A minibinder against a Mesorhizobium ankyrin repeat protein

The target is an ankyrin repeat domain-containing protein from an unclassified Mesorhizobium, or possibly one domain of it: MRIIKIFSVISITAIISGYCDRGGDLFDAIISKNTDKAEAALKSGYDANCTTTDGVTPLLAAVNGKDISMVELILKYNGNPNTTYGGASPLYFAAIANCVECAQKIISYGGRFLADPVQISYLKNYKHTESAFWQSIISKDSKKN

The starting design is a minibinder of 72 residues: DKKSLRKKRKIFRRMFRILRKIMKLMREIEEAEKDKGSDKKELKKLKKQLSQLEFKLEELRAEYDKMSEEDD

Computed backbone of the complex, before any changes:
């Protein structure tokens, strides 16, 4: 009880203060593309679903860097493939980045394409989204797979 | 090293703050387009702002990617 209380206070304070950071070690590892260091942080109990002050998750940061190994690592440690940033899921940001392998990993862990009509319209301005791969994802939203 | 990582973190945070501004501005543009009483000059101004933010985001992304290459 007391140990849980102490850890809860420290963890909550770190999250409230706006780092995903009982050690910014996880985000620093993601930013540095250092998969070994990220895995060490995750194995030591760092939260795969914490957020920066700006609401950025580890998975979104990895997708932003197009780091397929990091994307899979975060998903393996229960990073939520459906967490939203501004209402859009990680698949939306994989489409912006044209990271097909990022998208394939996210889908294999249960990620869905979530975006509102304004976001979808903006995404279609990117020529690469005309591909069959991205069109199948953008048009599919409720089918069982 | 610590100095390089600190700089990458700052660029990383700026990229997402600009992305958040872009997402907000996209909704303002959509709302203005739906409002038939909207000033077409104001809509054009909003779209120019969007283009400027997108250009800045691409600059920051290029700088971020270059730093990742240099650190390896």
């Amino acid at each position: 009880m007391r140990i849980i209380k102490i850890f809860s206070v420290i963890s909550i304070t770190a999250i409230i203060s706006g780092y995903c950071d009982r050690g910014g070690d996880l985000f620093d590892a993601i930013i540095s593309k250092n998969t070994d260091k990220a895995e060490a942080a995750l194995k030591s109990g760092y939260d795969a679903n914490c957020t920066t002050t700006d609401g950025v998750t580890p998975l979104l940061a990895a997708v932003n860097g197009k780091d397929i190994s990091m994307v899979e690592l975060i998903l393996k440690y229960n990073g939520n493939p459906n967490t939203t940033y501004g209402g859009a899921s990680p698949l939306y940001f994989a489409a912006i980045a044209n990271c097909v392998e990022c998208a394939q990993k996210i889908i294999s862990y249960g990620g869905r394409f979530l975006a509102d009509p304004v976001q979808i319209s903006y995404l279609k301005n990117y020529k690469h989204t005309e591909s069959a791969f991205w069109q199948s994802i953008i048009s599919k939203d409720s089918k069982k797979n | 090293d610590k100095k390089s990582l600190r700089k990458k973190r700052k660029i990383f945070r700026r990229m997402f703050r600009i992305l958040r501004k872009i997402m907000k501005l996209m909704r303002e543009i959509e709302e203005a387009e739906k409002d038939k009483g909207s000033d077409k000059k104001e809509l054009k101004k909003l779209k120019k702002q969007l283009s400027q933010l997108e250009f800045k985001l691409e600059e920051l992304r290029a700088e971020y990617d270059k730093m990742s290459e240099e650190d390896d």

At one end of the site, target I31 and A61 meet binder F12, and target D28 pairs with binder R9. In the middle, target V56, L60, N64 and Y85 surround binder F16. At the other end, target Y122 lies against both binder helices. All structures and binding effects described here come from computation, and none is measured. Each variant is made from, and compared with, the current lead, which at first is the starting design.

The first variant carries F12->Y and F16->I, both in the binder's first helix. Predicted affinity falls sharply. One substitution adds a hydroxyl to the ring lying on target I31 and A61, and the other replaces the central ring with a shorter, branched side chain. The variant cannot be placed reliably on the target, so there are no new contacts to interpret.

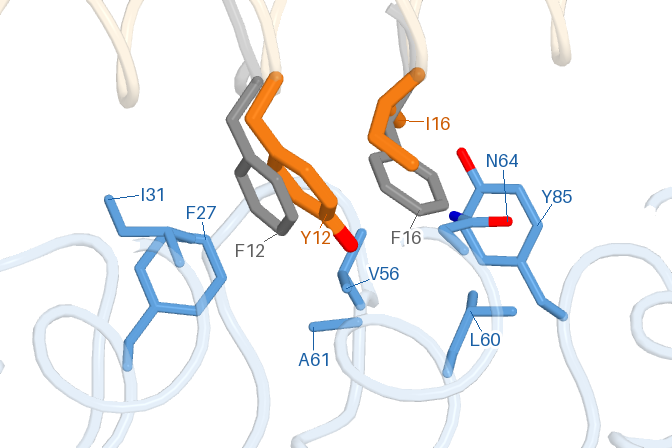
F12->Y and F16->I near target I31, V56, A61 and Y85, with old side chains in gray, new ones in orange and target residues in blue. Here and below, any dashes link polar atoms that lie close in one sampled model; some don't hold up in repeat predictions, and the text doesn't count them.

With L5->M and M26->I, toward opposite ends of the first helix, the modelled interface improves. Binder M5 keeps the leucine's contacts with target D28 and I31. Where M26 met only target Y122, I26 also reaches V118 and Q119. Binder R20 gains a hydrogen bond to target Y85, and binder L50 settles against Y122. Broader packing at position 26 is a plausible cause, though neither substitution is tested alone. Both are carried forward in the new lead.

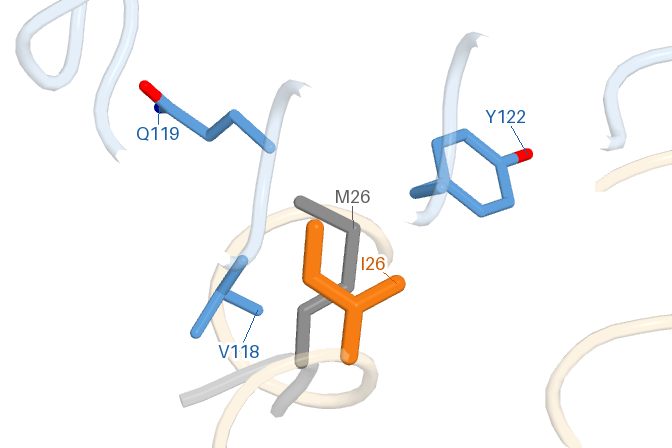
M26->I beside target V118, Q119 and Y122.

Pairing F12->Y with R20->V, midway along the first helix, sends computed binding far down. The tyrosine retains the ring's packing and adds a hydrogen bond to the backbone of target A61. Valine still touches target Y85, but gives up the arginine's hydrogen bond to it and its contact with target D54. The contacts make position 20 the likelier source of the loss.

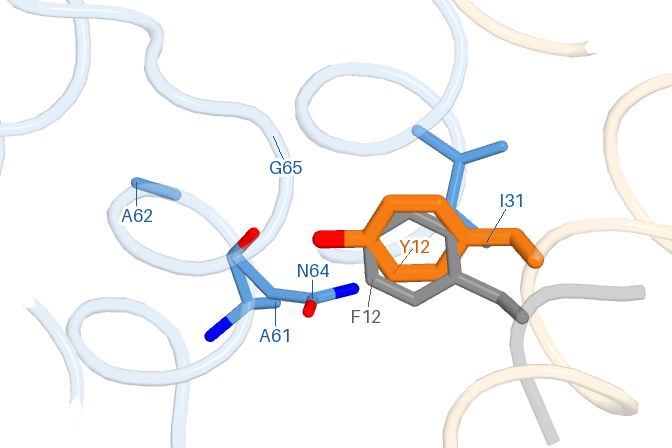
F12->Y among target I31, A61, N64 and G65.

Next come M5->F and, in the second helix, R61->L. The modelled interface deteriorates badly. The flexible methionine lay against target D28 and I31, whereas the rigid ring only grazes S32. Leucine has no polar group to replace the arginine's hydrogen bonds to the side chain and backbone of target N64. Either loss could account for the result.

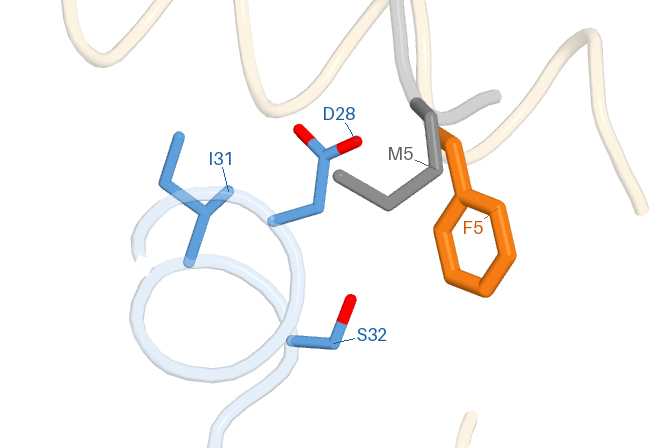
M5->F near target D28, I31 and S32.

When F16->Q and M23->N are made in the first helix, predicted affinity falls. Of the phenylalanine's target partners, glutamine keeps only V56. Asparagine exchanges the methionine's packing against target Y85, G86 and F93 for hydrogen bonds to Q119 and the G86 backbone. Polar groups must shed water to form such bonds, which may be why they fail to repay the lost nonpolar contact.

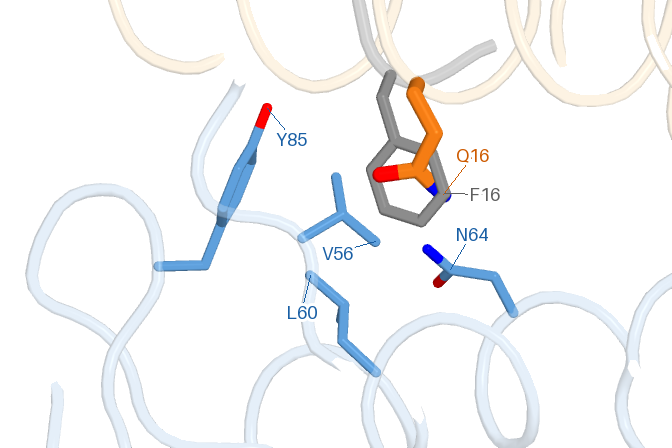
F16->Q with target V56, L60, N64 and Y85.

The neighbouring substitutions I22->L and M23->Y take computed binding down steeply. Leucine largely loses the isoleucine's hold on target Y122. The tyrosine leaves the patch around target Y85 and F93 for D116, V118 and Q119, making a hydrogen bond to D116. Binder I26 also parts from target Q119, and binder L50 from Y122, suggesting that packing loosens across this end of the site.

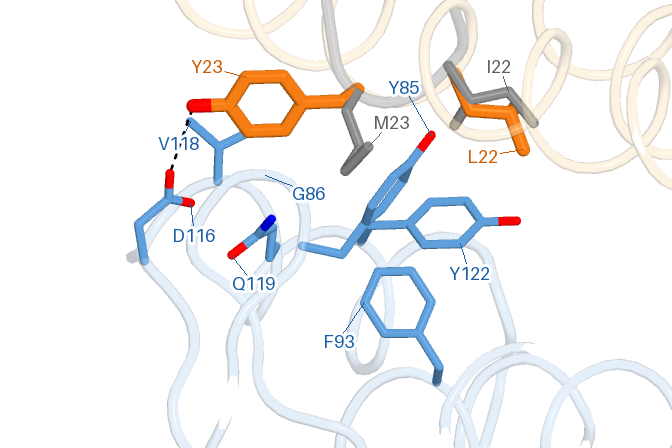
I22->L and M23->Y amid target Y85, F93, D116, Q119 and Y122.

In the second helix, E54->Q and E58->K leave predicted affinity about level. Glutamine preserves the hydrogen bond to target Y122, though not the contact with Y126. Lysine gives up the glutamate's salt bridge to target K127 and finds no lasting partner. That bridge appears dispensable, unless shifts elsewhere, such as binder L19 meeting target F93, compensate. The current lead is retained.

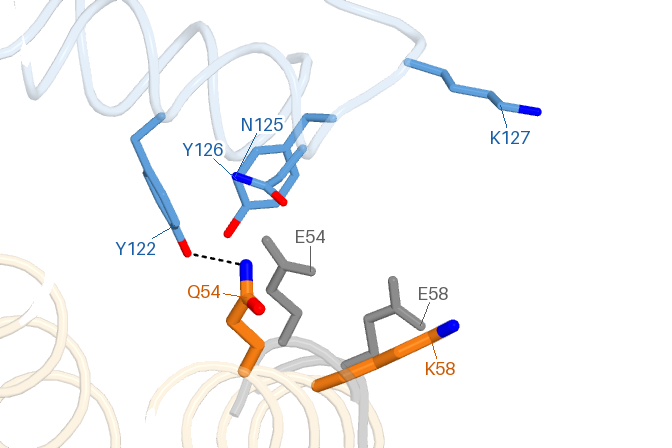
E54->Q and E58->K near target Y122, Y126 and K127.

Another variant places an aspartate in each helix, through I22->D and S68->D. The modelled interface deteriorates. Binder S68 only brushed the target, and D68 forms a salt bridge with target K33. Binder D22, however, scarcely reaches target Y122. A short, charged side chain is a poor partner for an aromatic face, and this probably outweighs the new bridge.

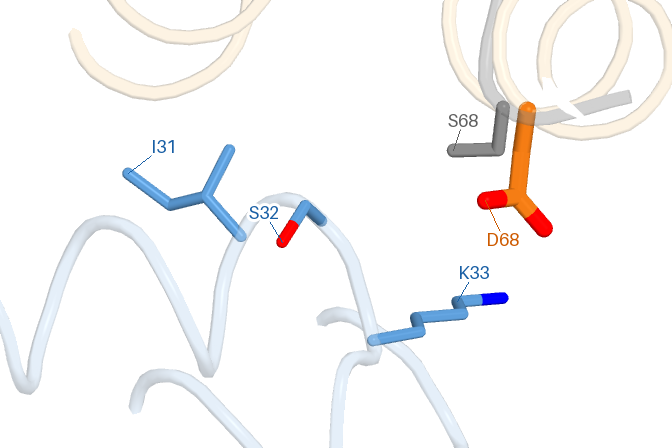
S68->D beside target I31, S32 and K33.

Computed binding is essentially unchanged by M15->I and M23->F in the first helix. Position 15 stays at the margin of target N64. Unlike the earlier tyrosine, F23 remains on target G86 and F93, losing Y85 but adding A88, Y92 and Q119. The patch seems to accept a larger nonpolar group without rewarding it, and neither substitution is kept.

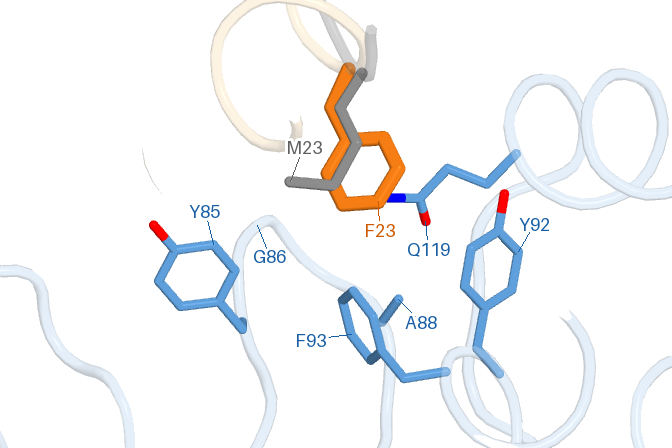
M23->F among target Y85, G86, A88, Y92, F93 and Q119.

F12->Y returns alongside K8->L, one turn away, and predicted affinity holds steady. Leucine keeps the lysine's contact with target I31 and adds S32. Tyrosine packs as phenylalanine did, with added hydrogen bonds to the backbone of target A61 and G65. Its tolerance here suggests that F16->I and R20->V drove the earlier losses, although L8 could be masking a cost. The current lead stands.

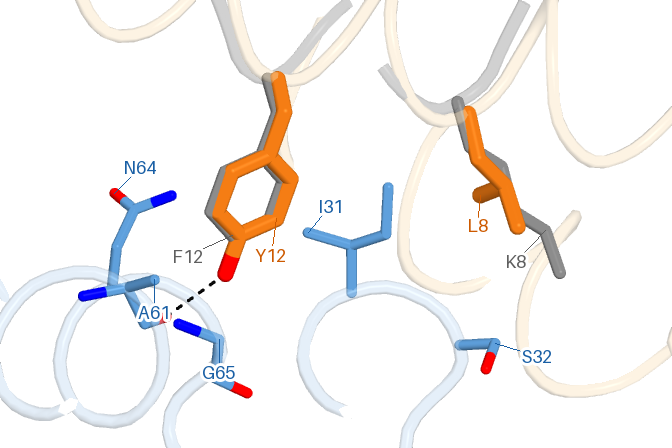
K8->L and F12->Y with target I31, S32, A61, N64 and G65.

Combining R9->H with F16->I in the first helix makes the modelled interface deteriorate severely. Histidine touches target D28 and I31, but offers D28 a hydrogen bond in place of a salt bridge. Isoleucine, like glutamine before it, reaches target V56 and loses L60, N64 and Y85. Hydrophobicity alone seems insufficient at position 16, where a broad ring can span all these residues.

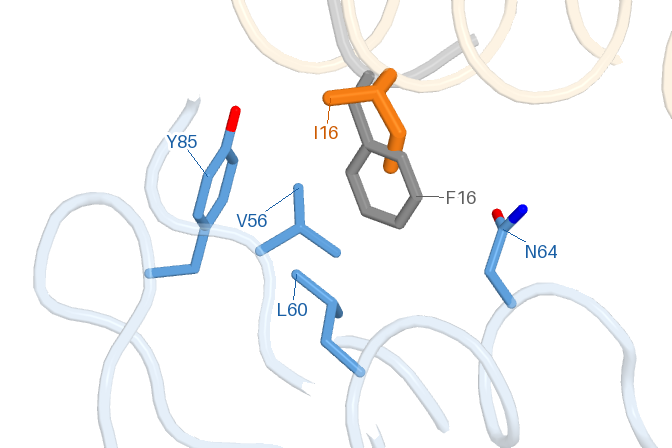
F16->I with target V56, L60, N64 and Y85.

With R27->A in the first helix and L50->F in the second, predicted affinity falls a long way. Alanine removes the salt bridge to target D116. Phenylalanine meets target Y122 as leucine did, but binder E54 no longer packs against that ring. The missing charge pair, crowding around Y122, or both may be responsible.

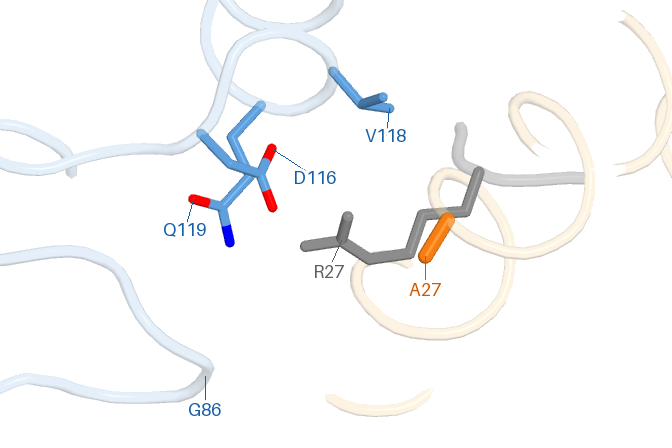
R27->A near target G86, D116, V118 and Q119.

The pair R9->T and F16->K brings computed binding down drastically. No dependable arrangement of the complex emerges, so any explanation rests on chemistry alone. Threonine cannot reproduce the arginine's salt bridge to target D28, and lysine would bring a charge to the largely nonpolar surface around target V56 and L60.

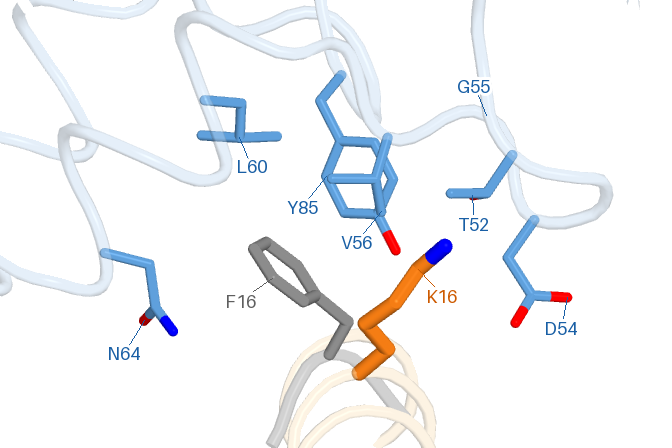
F16->K, with the variant laid onto the current lead's pose, near target D54, V56, L60, N64 and Y85.

After K8->L and E54->D, the modelled interface is neither better nor worse. This time the leucine rests on target S32 instead of I31. The binder's new aspartate loses target Y126 but keeps both the packing and the hydrogen bond with Y122, as glutamine did. Several polar side chains can apparently do this job. The variant is not carried forward.

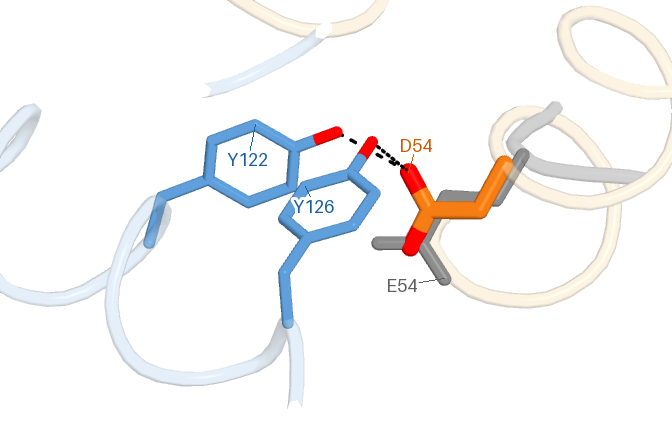
Binder E54->D beside target Y122 and Y126.

A variant with F12->W and R20->S shows a fall in predicted affinity. Tryptophan keeps the phenylalanine's partners and extends to target F27. Serine loses the arginine's contact with target D54 and hardly reaches Y85. Both short replacements for R20 thus accompany losses, hinting that its length or charge matters, though a cost from the bulkier tryptophan cannot be excluded.

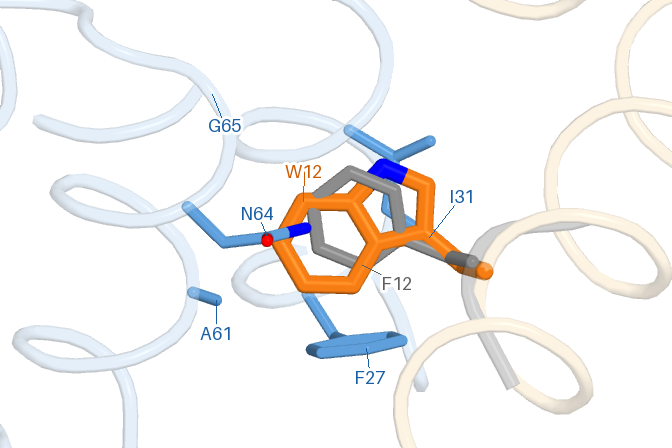
F12->W among target F27, I31, A61 and N64.

Computed binding goes down with R9->K and E58->P. Lysine maintains the salt bridge to target D28, while proline loses the one to target K127. Since E58->K lost that bridge without evident harm, the contacts explain little. Proline may disturb the second helix, as it lacks the backbone hydrogen that helical bonding requires, or lysine may be an imperfect substitute for R9.

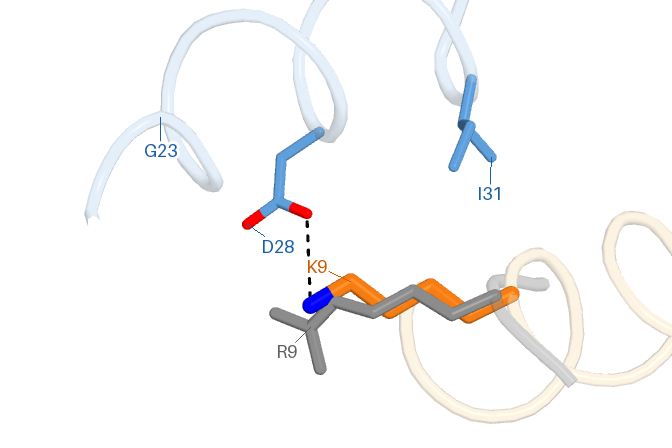
R9->K near target G23, D28 and I31.

With E58->D and S68->V, both in the second helix, predicted affinity rises. The shorter aspartate preserves the salt bridge to target K127. Valine lies against target K33, which serine only skimmed. Added packing on the lysine's hydrocarbon stem may explain the gain, although a better placed charge at position 58 could contribute. This variant becomes the current lead.

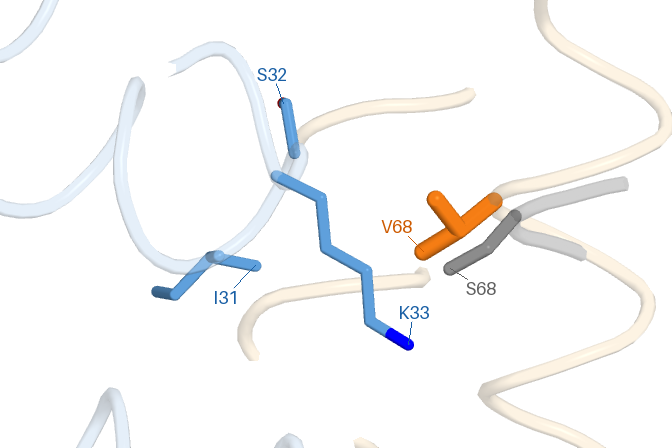
S68->V beside target I31, S32 and K33.

The best design overall therefore carries L5->M, M26->I, E58->D and S68->V. Its interface is modelled with confidence, and its predicted affinity is far above that of the starting design.

Its sequence is: DKKSMRKKRKIFRRMFRILRKIMKLIREIEEAEKDKGSDKKELKKLKKQLSQLEFKLDELRAEYDKMVEEDD

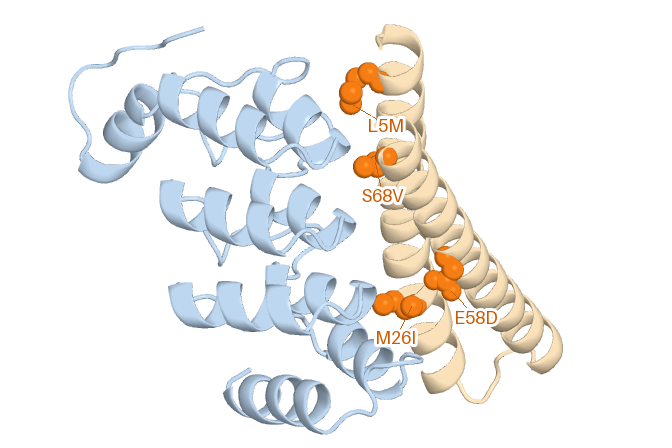
The whole final complex, with the target in pale blue, the binder in pale orange and side chains that differ from the start as orange spheres.

Against this target, the predictions favor a nonpolar stripe along the first helix, bordered by long polar side chains, though paired substitutions make each assignment an inference. Phenylalanine at binder position 16 has the strongest support, spanning target V56, L60, N64 and Y85. Position 12 suits phenylalanine, and possibly tyrosine, against target I31 and A61. Position 23 suits methionine or phenylalanine on target F93. Isoleucines at 22 and 26 and leucine at 50 gather around target Y122, while methionine at 5 and valine at 68 cover target I31 and K33.

Around that stripe, the predictions favor arginines at binder positions 9, 20, 27 and 61, facing target D28, Y85, D116 and N64 respectively. Aspartate at 58 faces target K127 in the best design, and positions 8, 15 and 54 allow some variation. The changes to avoid are removing the ring at 16, shortening those arginines, placing leucine or aspartate at 22 or asparagine or tyrosine at 23, putting phenylalanine at 5 or 50, and introducing proline into the second helix. New hydrogen bonds and salt bridges are not expected to help when they come at the price of established packing.